Varying an antibody against an actinomycete transcriptional repressor

The target is a transcriptional repressor from Actinomycetes: MTTGHDATLTDQVRRAGMRATPGRVAALDFLRSHPHSTAAEVHAGIAARLPSLSMQSVHNVVNDLTEKGLLRRVDVPGAARYETQTGDNHHHIRCVFCHRIEDVECVTGEAPCLTPAAHASMPVLLSADVTFQAICAQCAELRESA

The starting antibody Fv, with its heavy chain (HC) and light chain (LC) each numbered sequentially: VH: QVQLQESGPGLVKPSETLSLTCTVSGFSVSDFAGHWVRQAPGKGLEWLGVIGPGGDIAYNTPFTSRLTISVDTSKNQFSLKLSSVTAADTAVYYCARLDEDEDDHWGQGTLVTVSS VL: EIVLTQSPDFQSVTPKEKVTITCRASQSVYEDLHWYQQKPDQSPKLLIKHADELESGIPSRFSGSGSGTDFTLTINSLEAEDAATYYCQQEYTAKFTFGQGTKLEIK

Modelled complex:
Amino acid sequence: MTTGHDATLTDQVRRAGMRATPGRVAALDFLRSHPHSTAAEVHAGIAARLPSLSMQSVHNVVNDLTEKGLLRRVDVPGAARYETQTGDNHHHIRCVFCHRIEDVECVTGEAPCLTPAAHASMPVLLSADVTFQAICAQCAELRESA
Amino acid sequence: QVQLQESGPGLVKPSETLSLTCTVSGFSVSDFAGHWVRQAPGKGLEWLGVIGPGGDIAYNTPFTSRLTISVDTSKNQFSLKLSSVTAADTAVYYCARLDEDEDDHWGQGTLVTVSS
Amino acid sequence: EIVLTQSPDFQSVTPKEKVTITCRASQSVYEDLHWYQQKPDQSPKLLIKHADELESGIPSRFSGSGSGTDFTLTINSLEAEDAATYYCQQEYTAKFTFGQGTKLEIK
């Protein structure tokens, strides 16, 4: 049995003010190479390493990691998806037919990428989260043949 | 209310297979892992293995050749089979739900005696 | 395999006194260590999870500390009902292990 814990990820969790439990470290490890995964996909991806981990615990893990800023939640139709890339204010684009999600770079390269009209009561803007709805090239080709 | 209950024969002959079933209520075996732990008379707790909600298994190393843990989602049960038993396998056998975040739940335990 | 070694194996103690039990892991388990209490003819009962998190319903006289390889369970003012056997258990790996146990008896 390998140690299972990545020392870098363990330290990252601790610096965020959390105990570095096996589930938290494994979920971060999985999501670094599998962005835009649902909690169910995270659970399935780490289950062989951590058979004891319940689906309910995985939901708690991803919610806690998101609350502490180690994950970003991507709100799309269906189940929420998660990613580790949190500090660059990137956006998402989703195919409405096959539901594939891809990252889209912030046009300005800086957060916030979009600026709403002036808002006196909330003047400090931190980020803008955009999800574009699109048809991917593969789905567009299939629809044209119908 | 979460409950786990062990069932099976209390007496098993040497060289035969010990077979136990854990029947659970208050949760689904498809959502939580099931653990088996045993305790020989007067001895400490010994973890035997786990089957996860997705069917992934880990066994305690000395038992990998003799132990099979399985799940039956339609009956909401998980089971243990230990082959080629000897008197050293005489113990109280517990099933348990031991989750990272959720509360611990243990069965009451069942004594299995291995004797001729 | 991660071996957990408890000390002492046995201790006879006077009510109201402070009791300390230690658990040493053969390699670092970070904070993935739990403490169980088991009374005769009963199932184990979780007291402390993740080294120092007291379970709901457990009296505050129980506390845990440590990380890495060295862990301690403390009972600050022993009650008669605390006579039991105590086990540490690690969940750092997929294959759980228990310590050999520490039996506390009341003088």

However plausible they look, all the structures and binding effects here are computed, not measured.

Q: LC Tyr92, in CDR-L3, rests against target His5. What does LC p.Tyr92Trp do?

A: It is predicted to strengthen binding, and this candidate becomes the current lead. The tryptophan leaves His5 and lies across target Ala20, Thr21 and Pro22. Its larger ring probably covers a patch that tyrosine fits less well.

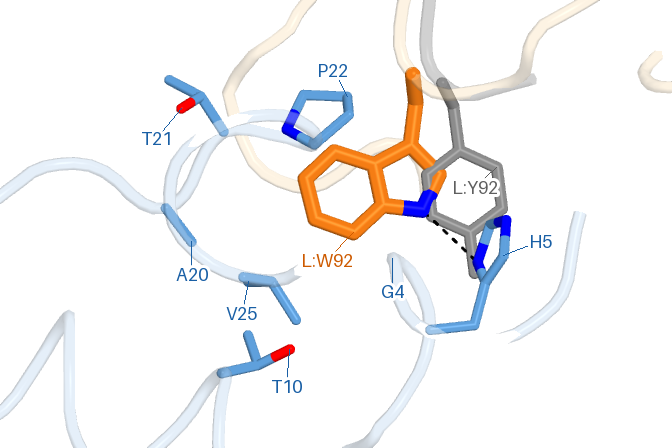
LC p.Tyr92Trp near target His5, Ala20, Thr21 and Pro22, with the old side chain gray, the new one orange and target residues blue. These views use one predicted model apiece and draw its polar contacts as dashes; the discussion ignores those that don't recur across predictions.

Q: HC Phe32 sits against target Ser54, and HC Ala58 grazes target Pro51. How does HC p.Phe32Tyr/p.Ala58Glu fare?

A: Predicted binding is essentially unchanged, so the current lead stays. Both new residues keep the old contacts, and neither the added hydroxyl nor the added charge appears to find a partner.

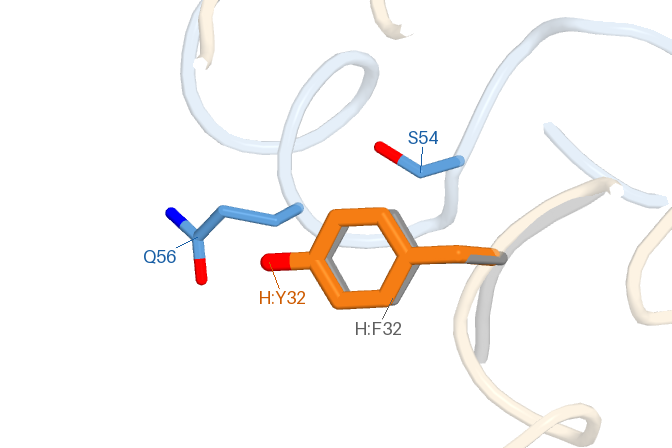
HC p.Phe32Tyr beside target Ser54 and Gln56.

Q: LC Asp32 brushes target Pro22, while LC His50 hydrogen-bonds to target Arg19. What comes of LC p.Asp32Phe/p.His50Tyr?

A: The modelled interaction gets much weaker. The phenylalanine covers target Ala20, Thr21 and Pro22, and the tyrosine meets Arg19, Thr21 and Pro22. Meanwhile LC Trp92 loses Thr21 and Pro22, suggesting that the new rings compete for a surface it already fills.

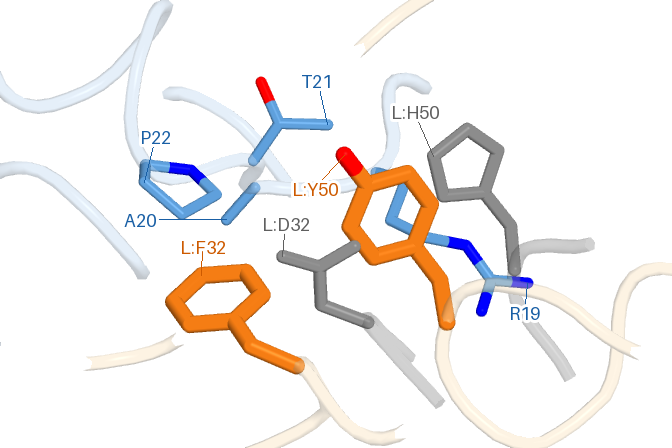
LC p.Asp32Phe/p.His50Tyr with target Arg19, Ala20, Thr21 and Pro22.

Q: HC Glu102 hydrogen-bonds to target Gln56, and LC Trp92 covers target Ala20 to Pro22. What happens with HC p.Glu102Thr/LC p.Trp92Thr?

A: This candidate underperforms badly in silico. No reliable bound structure emerges, so there are no new contacts to read. Losing the broad tryptophan ring is a plausible cause, although removing the glutamate may contribute.

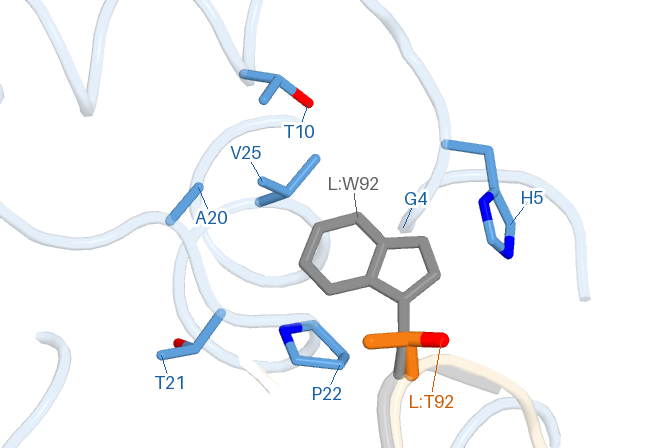
LC p.Trp92Thr laid onto the current lead's pose, near target Ala20, Thr21 and Pro22.

Q: HC Gly52 only just reaches target Pro51, as LC Glu91 does target Pro22. What is the effect of HC p.Gly52Phe/LC p.Glu91Met?

A: It is predicted to weaken binding greatly, and the antibody cannot be placed with confidence. A phenyl ring may not fit where glycine sat in CDR-H2, but its effect cannot be separated from the methionine's.

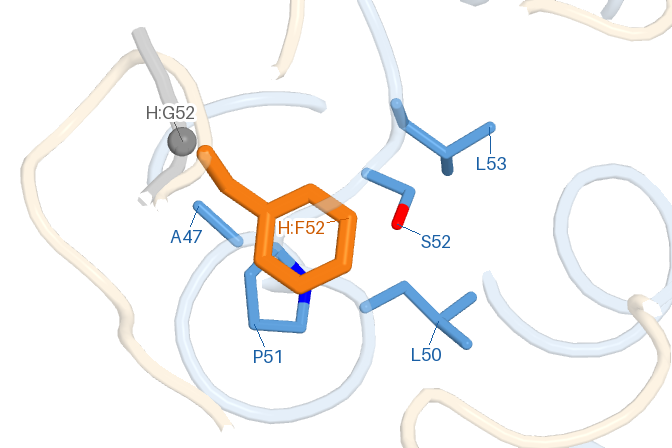
HC p.Gly52Phe laid onto the current lead's pose, near target Ala47, Pro51 and Ser52.

Q: HC Ala33 contacts target Ser52, and HC Asp99 hydrogen-bonds to target Ser54 and Ser57. What about HC p.Ala33Val/p.Asp99Glu?

A: The modelled interaction becomes far weaker, with no dependable geometry for the complex. Both substitutions preserve chemical character while adding bulk, so the fit around these serines may leave little room for an extra branch or a longer acid.

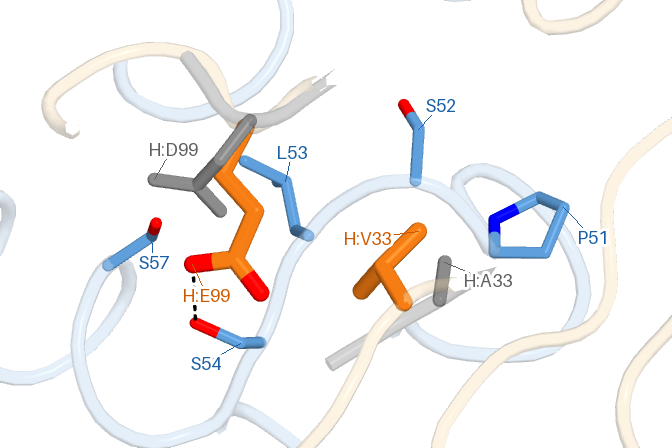
HC p.Ala33Val/p.Asp99Glu with target Ser52, Ser54 and Ser57.

Q: In CDR-H2, HC Gly54 has no lasting target contact, and HC Asp56 lies against target Ala47, Ala48 and Pro51. How does HC p.Gly54Leu/p.Asp56Tyr fare?

A: It outperforms the current lead in silico, and both substitutions are carried forward. The leucine reaches target His43, Ala44 and Ala47, while the tyrosine takes over the aspartate's contacts. This alanine-rich helical surface offers a charge little to pair with, so covering it with largely nonpolar side chains probably helps. Elsewhere, LC Ser67 gains a hydrogen bond to target Arg14.

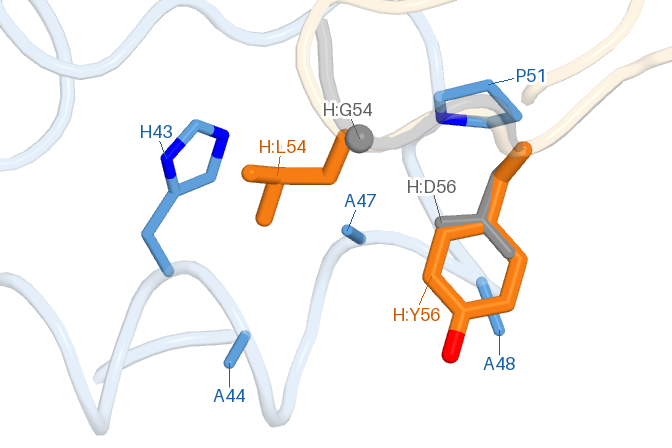
HC p.Gly54Leu/p.Asp56Tyr with target His43, Ala44, Ala47, Ala48 and Pro51.

Q: HC Tyr56 contacts target Ala47, Ala48 and Pro51, and LC Trp92 now meets target Thr21, Pro22 and Val25. What does HC p.Tyr56Trp/LC p.Trp92Tyr do?

A: Predicted binding weakens sharply. HC Trp56 keeps the alanines but loses Pro51, and LC Tyr92 turns back to target His5. Given the first candidate, the LC substitution likely explains at least part of the drop.

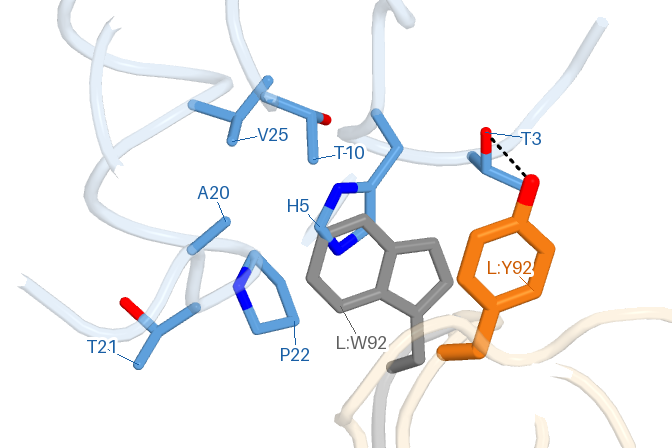
LC p.Trp92Tyr with target His5, Thr21, Pro22 and Val25.

Q: HC Ala58 skims target Pro51, and LC Asp52 forms a salt bridge with target Arg19. What follows from HC p.Ala58Ile/LC p.Asp52Gly?

A: The candidate performs about the same in silico and is not kept. The isoleucine settles onto Pro51, though HC Tyr56 loses that contact, and the glycine gives up the salt bridge. Gains and losses may cancel, or the bridge may matter little.

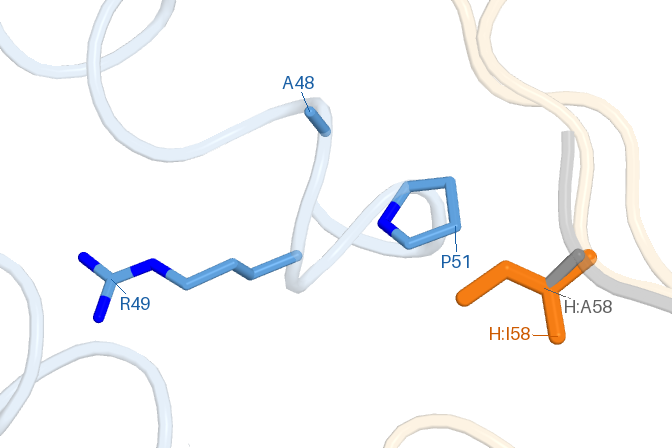
HC p.Ala58Ile beside target Ala48, Arg49 and Pro51.

Q: HC Leu54 lies along target His43, Ala44 and Ala47, and LC Asp52 pairs with target Arg19. What about HC p.Leu54Ile/LC p.Asp52Leu?

A: The pair is predicted to weaken binding substantially. The isoleucine loses Ala44, and the new leucine touches Arg19 without a salt bridge. The previous candidate tolerates losing that bridge, so likelier causes are the isoleucine's shape or a greasy group beside the arginine's charge.

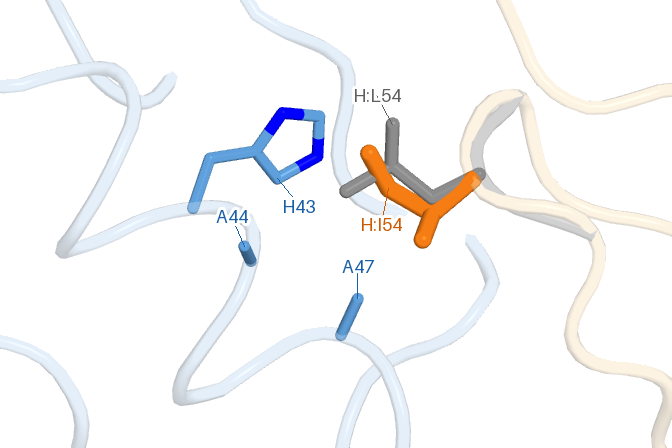
HC p.Leu54Ile with target His43, Ala44 and Ala47.

Q: With HC Leu54 on that same helix and LC Phe96 against target Ser52, how does HC p.Leu54Val/LC p.Phe96Thr do?

A: It underperforms in silico. The valine keeps target His43 and Ala47 but misses Ala44, the threonine makes no stable contact, and HC His35 loses its hydrogen bond to Ser52. Like isoleucine, valine branches close to the backbone, which may suit this site poorly, though neither is tested alone.

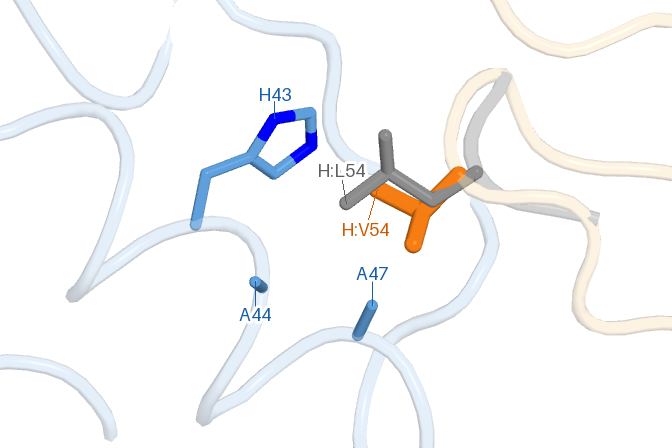
HC p.Leu54Val with target His43, Ala44 and Ala47.

Q: HC Leu54 meets target His43, Ala44 and Ala47, and LC Tyr30 leans on target Thr10. What happens with HC p.Leu54Gln/LC p.Tyr30Pro?

A: The modelled interaction holds about steady, and the current lead remains. The proline still touches Thr10. The glutamine loses Ala44 but keeps His43 and Ala47, and its new hydrogen bond to His43 may compensate.

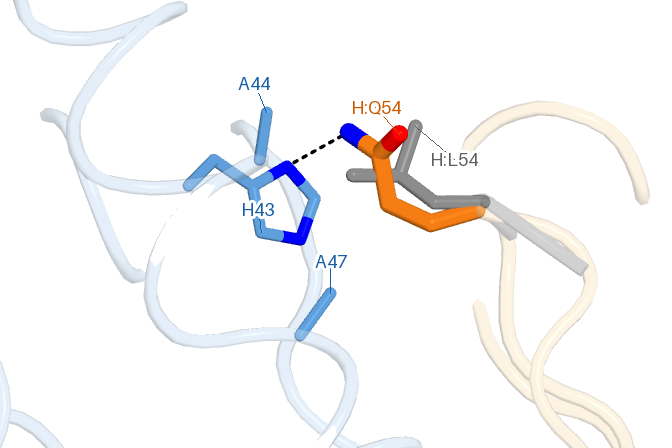
HC p.Leu54Gln with target His43, Ala44 and Ala47.

Q: LC Trp92 rests on target Thr21, Pro22 and Val25. What does LC p.Trp92Tyr do by itself?

A: It is predicted to weaken binding by a wide margin. The tyrosine abandons that patch for target His5, which LC Tyr30 and LC Asp32 also pick up. This isolates the tryptophan's contribution and suggests that contacts around His5 are a poor exchange for covering Pro22 and its neighbours.

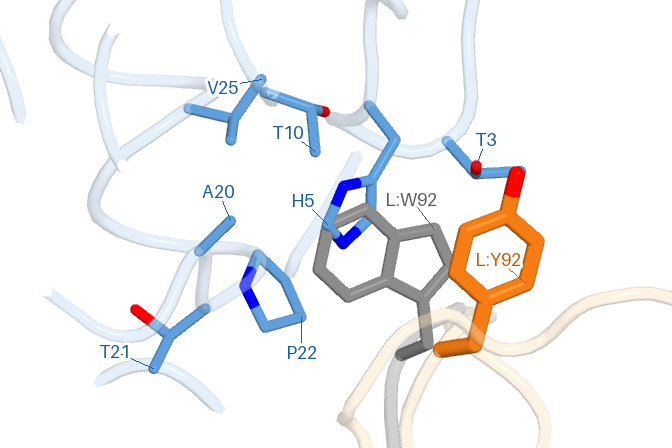
LC p.Trp92Tyr near target His5, Thr21, Pro22 and Val25.

Q: HC Leu54 covers target His43, Ala44 and Ala47, and LC Trp92 the target's Pro22 patch. What comes of HC p.Leu54Asn/LC p.Trp92Tyr?

A: The modelled interaction is again much weaker. The asparagine retains only Ala47, and the tyrosine finds no consistent partner. Since the LC substitution causes a large drop alone, this says little about asparagine.

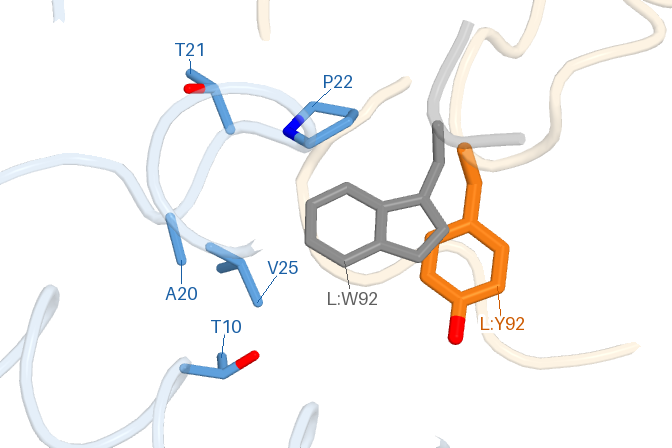
LC p.Trp92Tyr with target Ala20, Thr21, Pro22 and Val25.

Q: HC Ala33 and LC Phe96 both touch target Ser52. What is the effect of HC p.Ala33Gly/LC p.Phe96Ser?

A: Predicted binding hardly moves, and neither substitution is kept. The glycine only grazes Ser52, the new serine has no regular contact, and HC His35 touches Ser52 without its hydrogen bond. The phenyl ring seems dispensable here, which points tentatively to valine as the problem in HC p.Leu54Val/LC p.Phe96Thr.

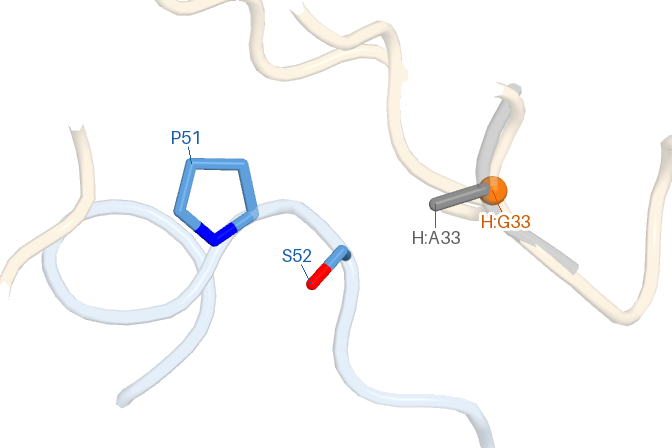
HC p.Ala33Gly beside target Pro51 and Ser52.

Q: HC Tyr56 lies over target Ala47, Ala48 and Pro51. How does HC p.Tyr56Phe fare?

A: It underperforms the current lead in silico. The ring keeps the same partners, although LC Ala94 loses target Pro51 and HC Asp101 no longer rests on target Ser57. The hydroxyl appears to matter, but the local contacts do not show why.

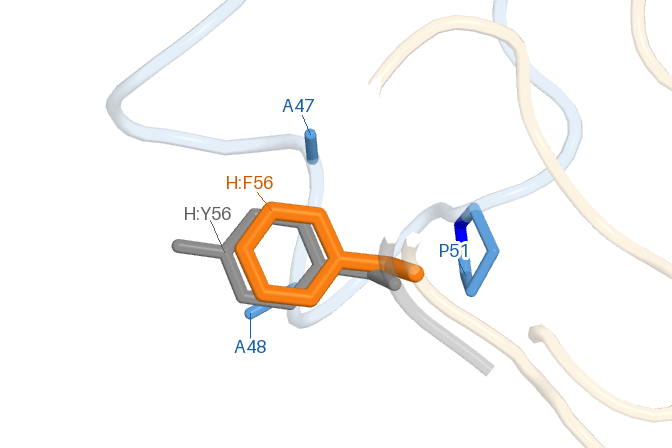
HC p.Tyr56Phe with target Ala47, Ala48 and Pro51.

Q: HC Ile57 has no persistent target contact, and LC Glu91 brushes target Pro22. What does HC p.Ile57Thr/LC p.Glu91Arg do?

A: The modelled interaction gets stronger, and both substitutions join the current lead. The threonine just reaches target Pro51 and the arginine only skims Pro22, so direct contacts do not explain the gain. HC Pro53 now meets target Leu53, and LC Glu31 and LC His50 settle against target Arg19. The effect may be indirect, perhaps through loop shape or less repulsion among the antibody's many acidic residues.

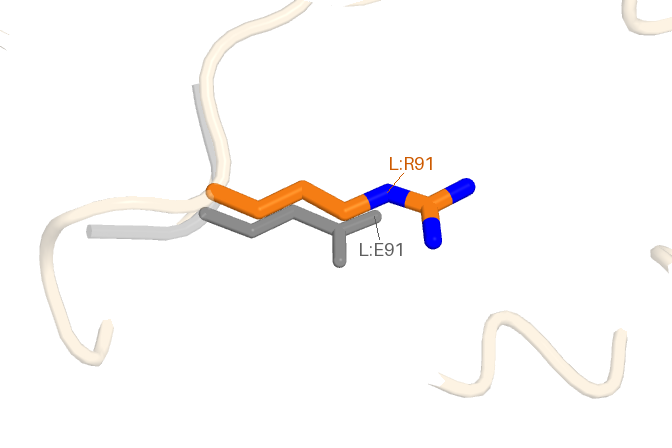
LC p.Glu91Arg, with no target residue near enough to be drawn.

The best design overall carries HC p.Gly54Leu/p.Asp56Tyr/p.Ile57Thr and LC p.Glu91Arg/p.Tyr92Trp, and it far outperforms the start in silico: VH: QVQLQESGPGLVKPSETLSLTCTVSGFSVSDFAGHWVRQAPGKGLEWLGVIGPLGYTAYNTPFTSRLTISVDTSKNQFSLKLSSVTAADTAVYYCARLDEDEDDHWGQGTLVTVSS VL: EIVLTQSPDFQSVTPKEKVTITCRASQSVYEDLHWYQQKPDQSPKLLIKHADELESGIPSRFSGSGSGTDFTLTINSLEAEDAATYYCQQRWTAKFTFGQGTKLEIK

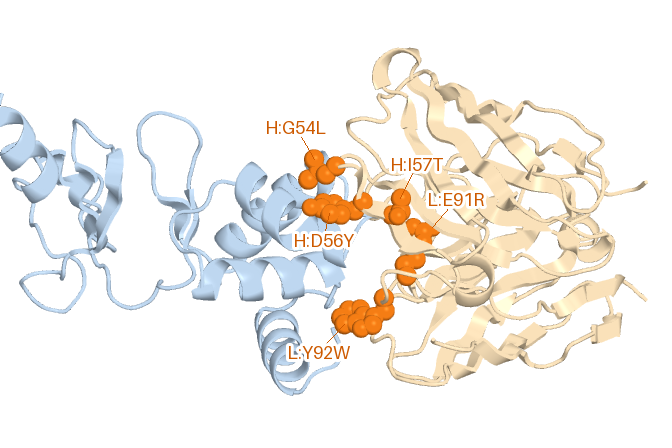
The whole final complex, with the target pale blue, the antibody pale orange and side chains that differ from the start as orange spheres.

Against this target, the predictions favor covering two largely nonpolar patches. Around target Thr21 and Pro22, they prefer tryptophan at LC position 92, by a clear margin over tyrosine. From target His43 to Pro51, they prefer tyrosine to phenylalanine at HC position 56, alongside a side chain with some reach at HC position 54, either leucine or possibly glutamine. They also favor HC Thr57 with LC Arg91, though only the pair has been assessed.

Polar contacts complete the modelled interface. HC Asp99 hydrogen-bonds to target Ser54, and HC Asp101 to target Ser57 and Asn60, while LC Glu31 and LC Glu53 form salt bridges with target Arg14 and Arg19, respectively.

The remaining cautions come from paired substitutions and are less certain. The predictions favor avoiding isoleucine or valine at HC position 54, large rings at LC positions 32 and 50 that crowd the tryptophan, and extra bulk at HC positions 33, 52 and 99, where the target's loop from Pro51 to Ser54 comes close.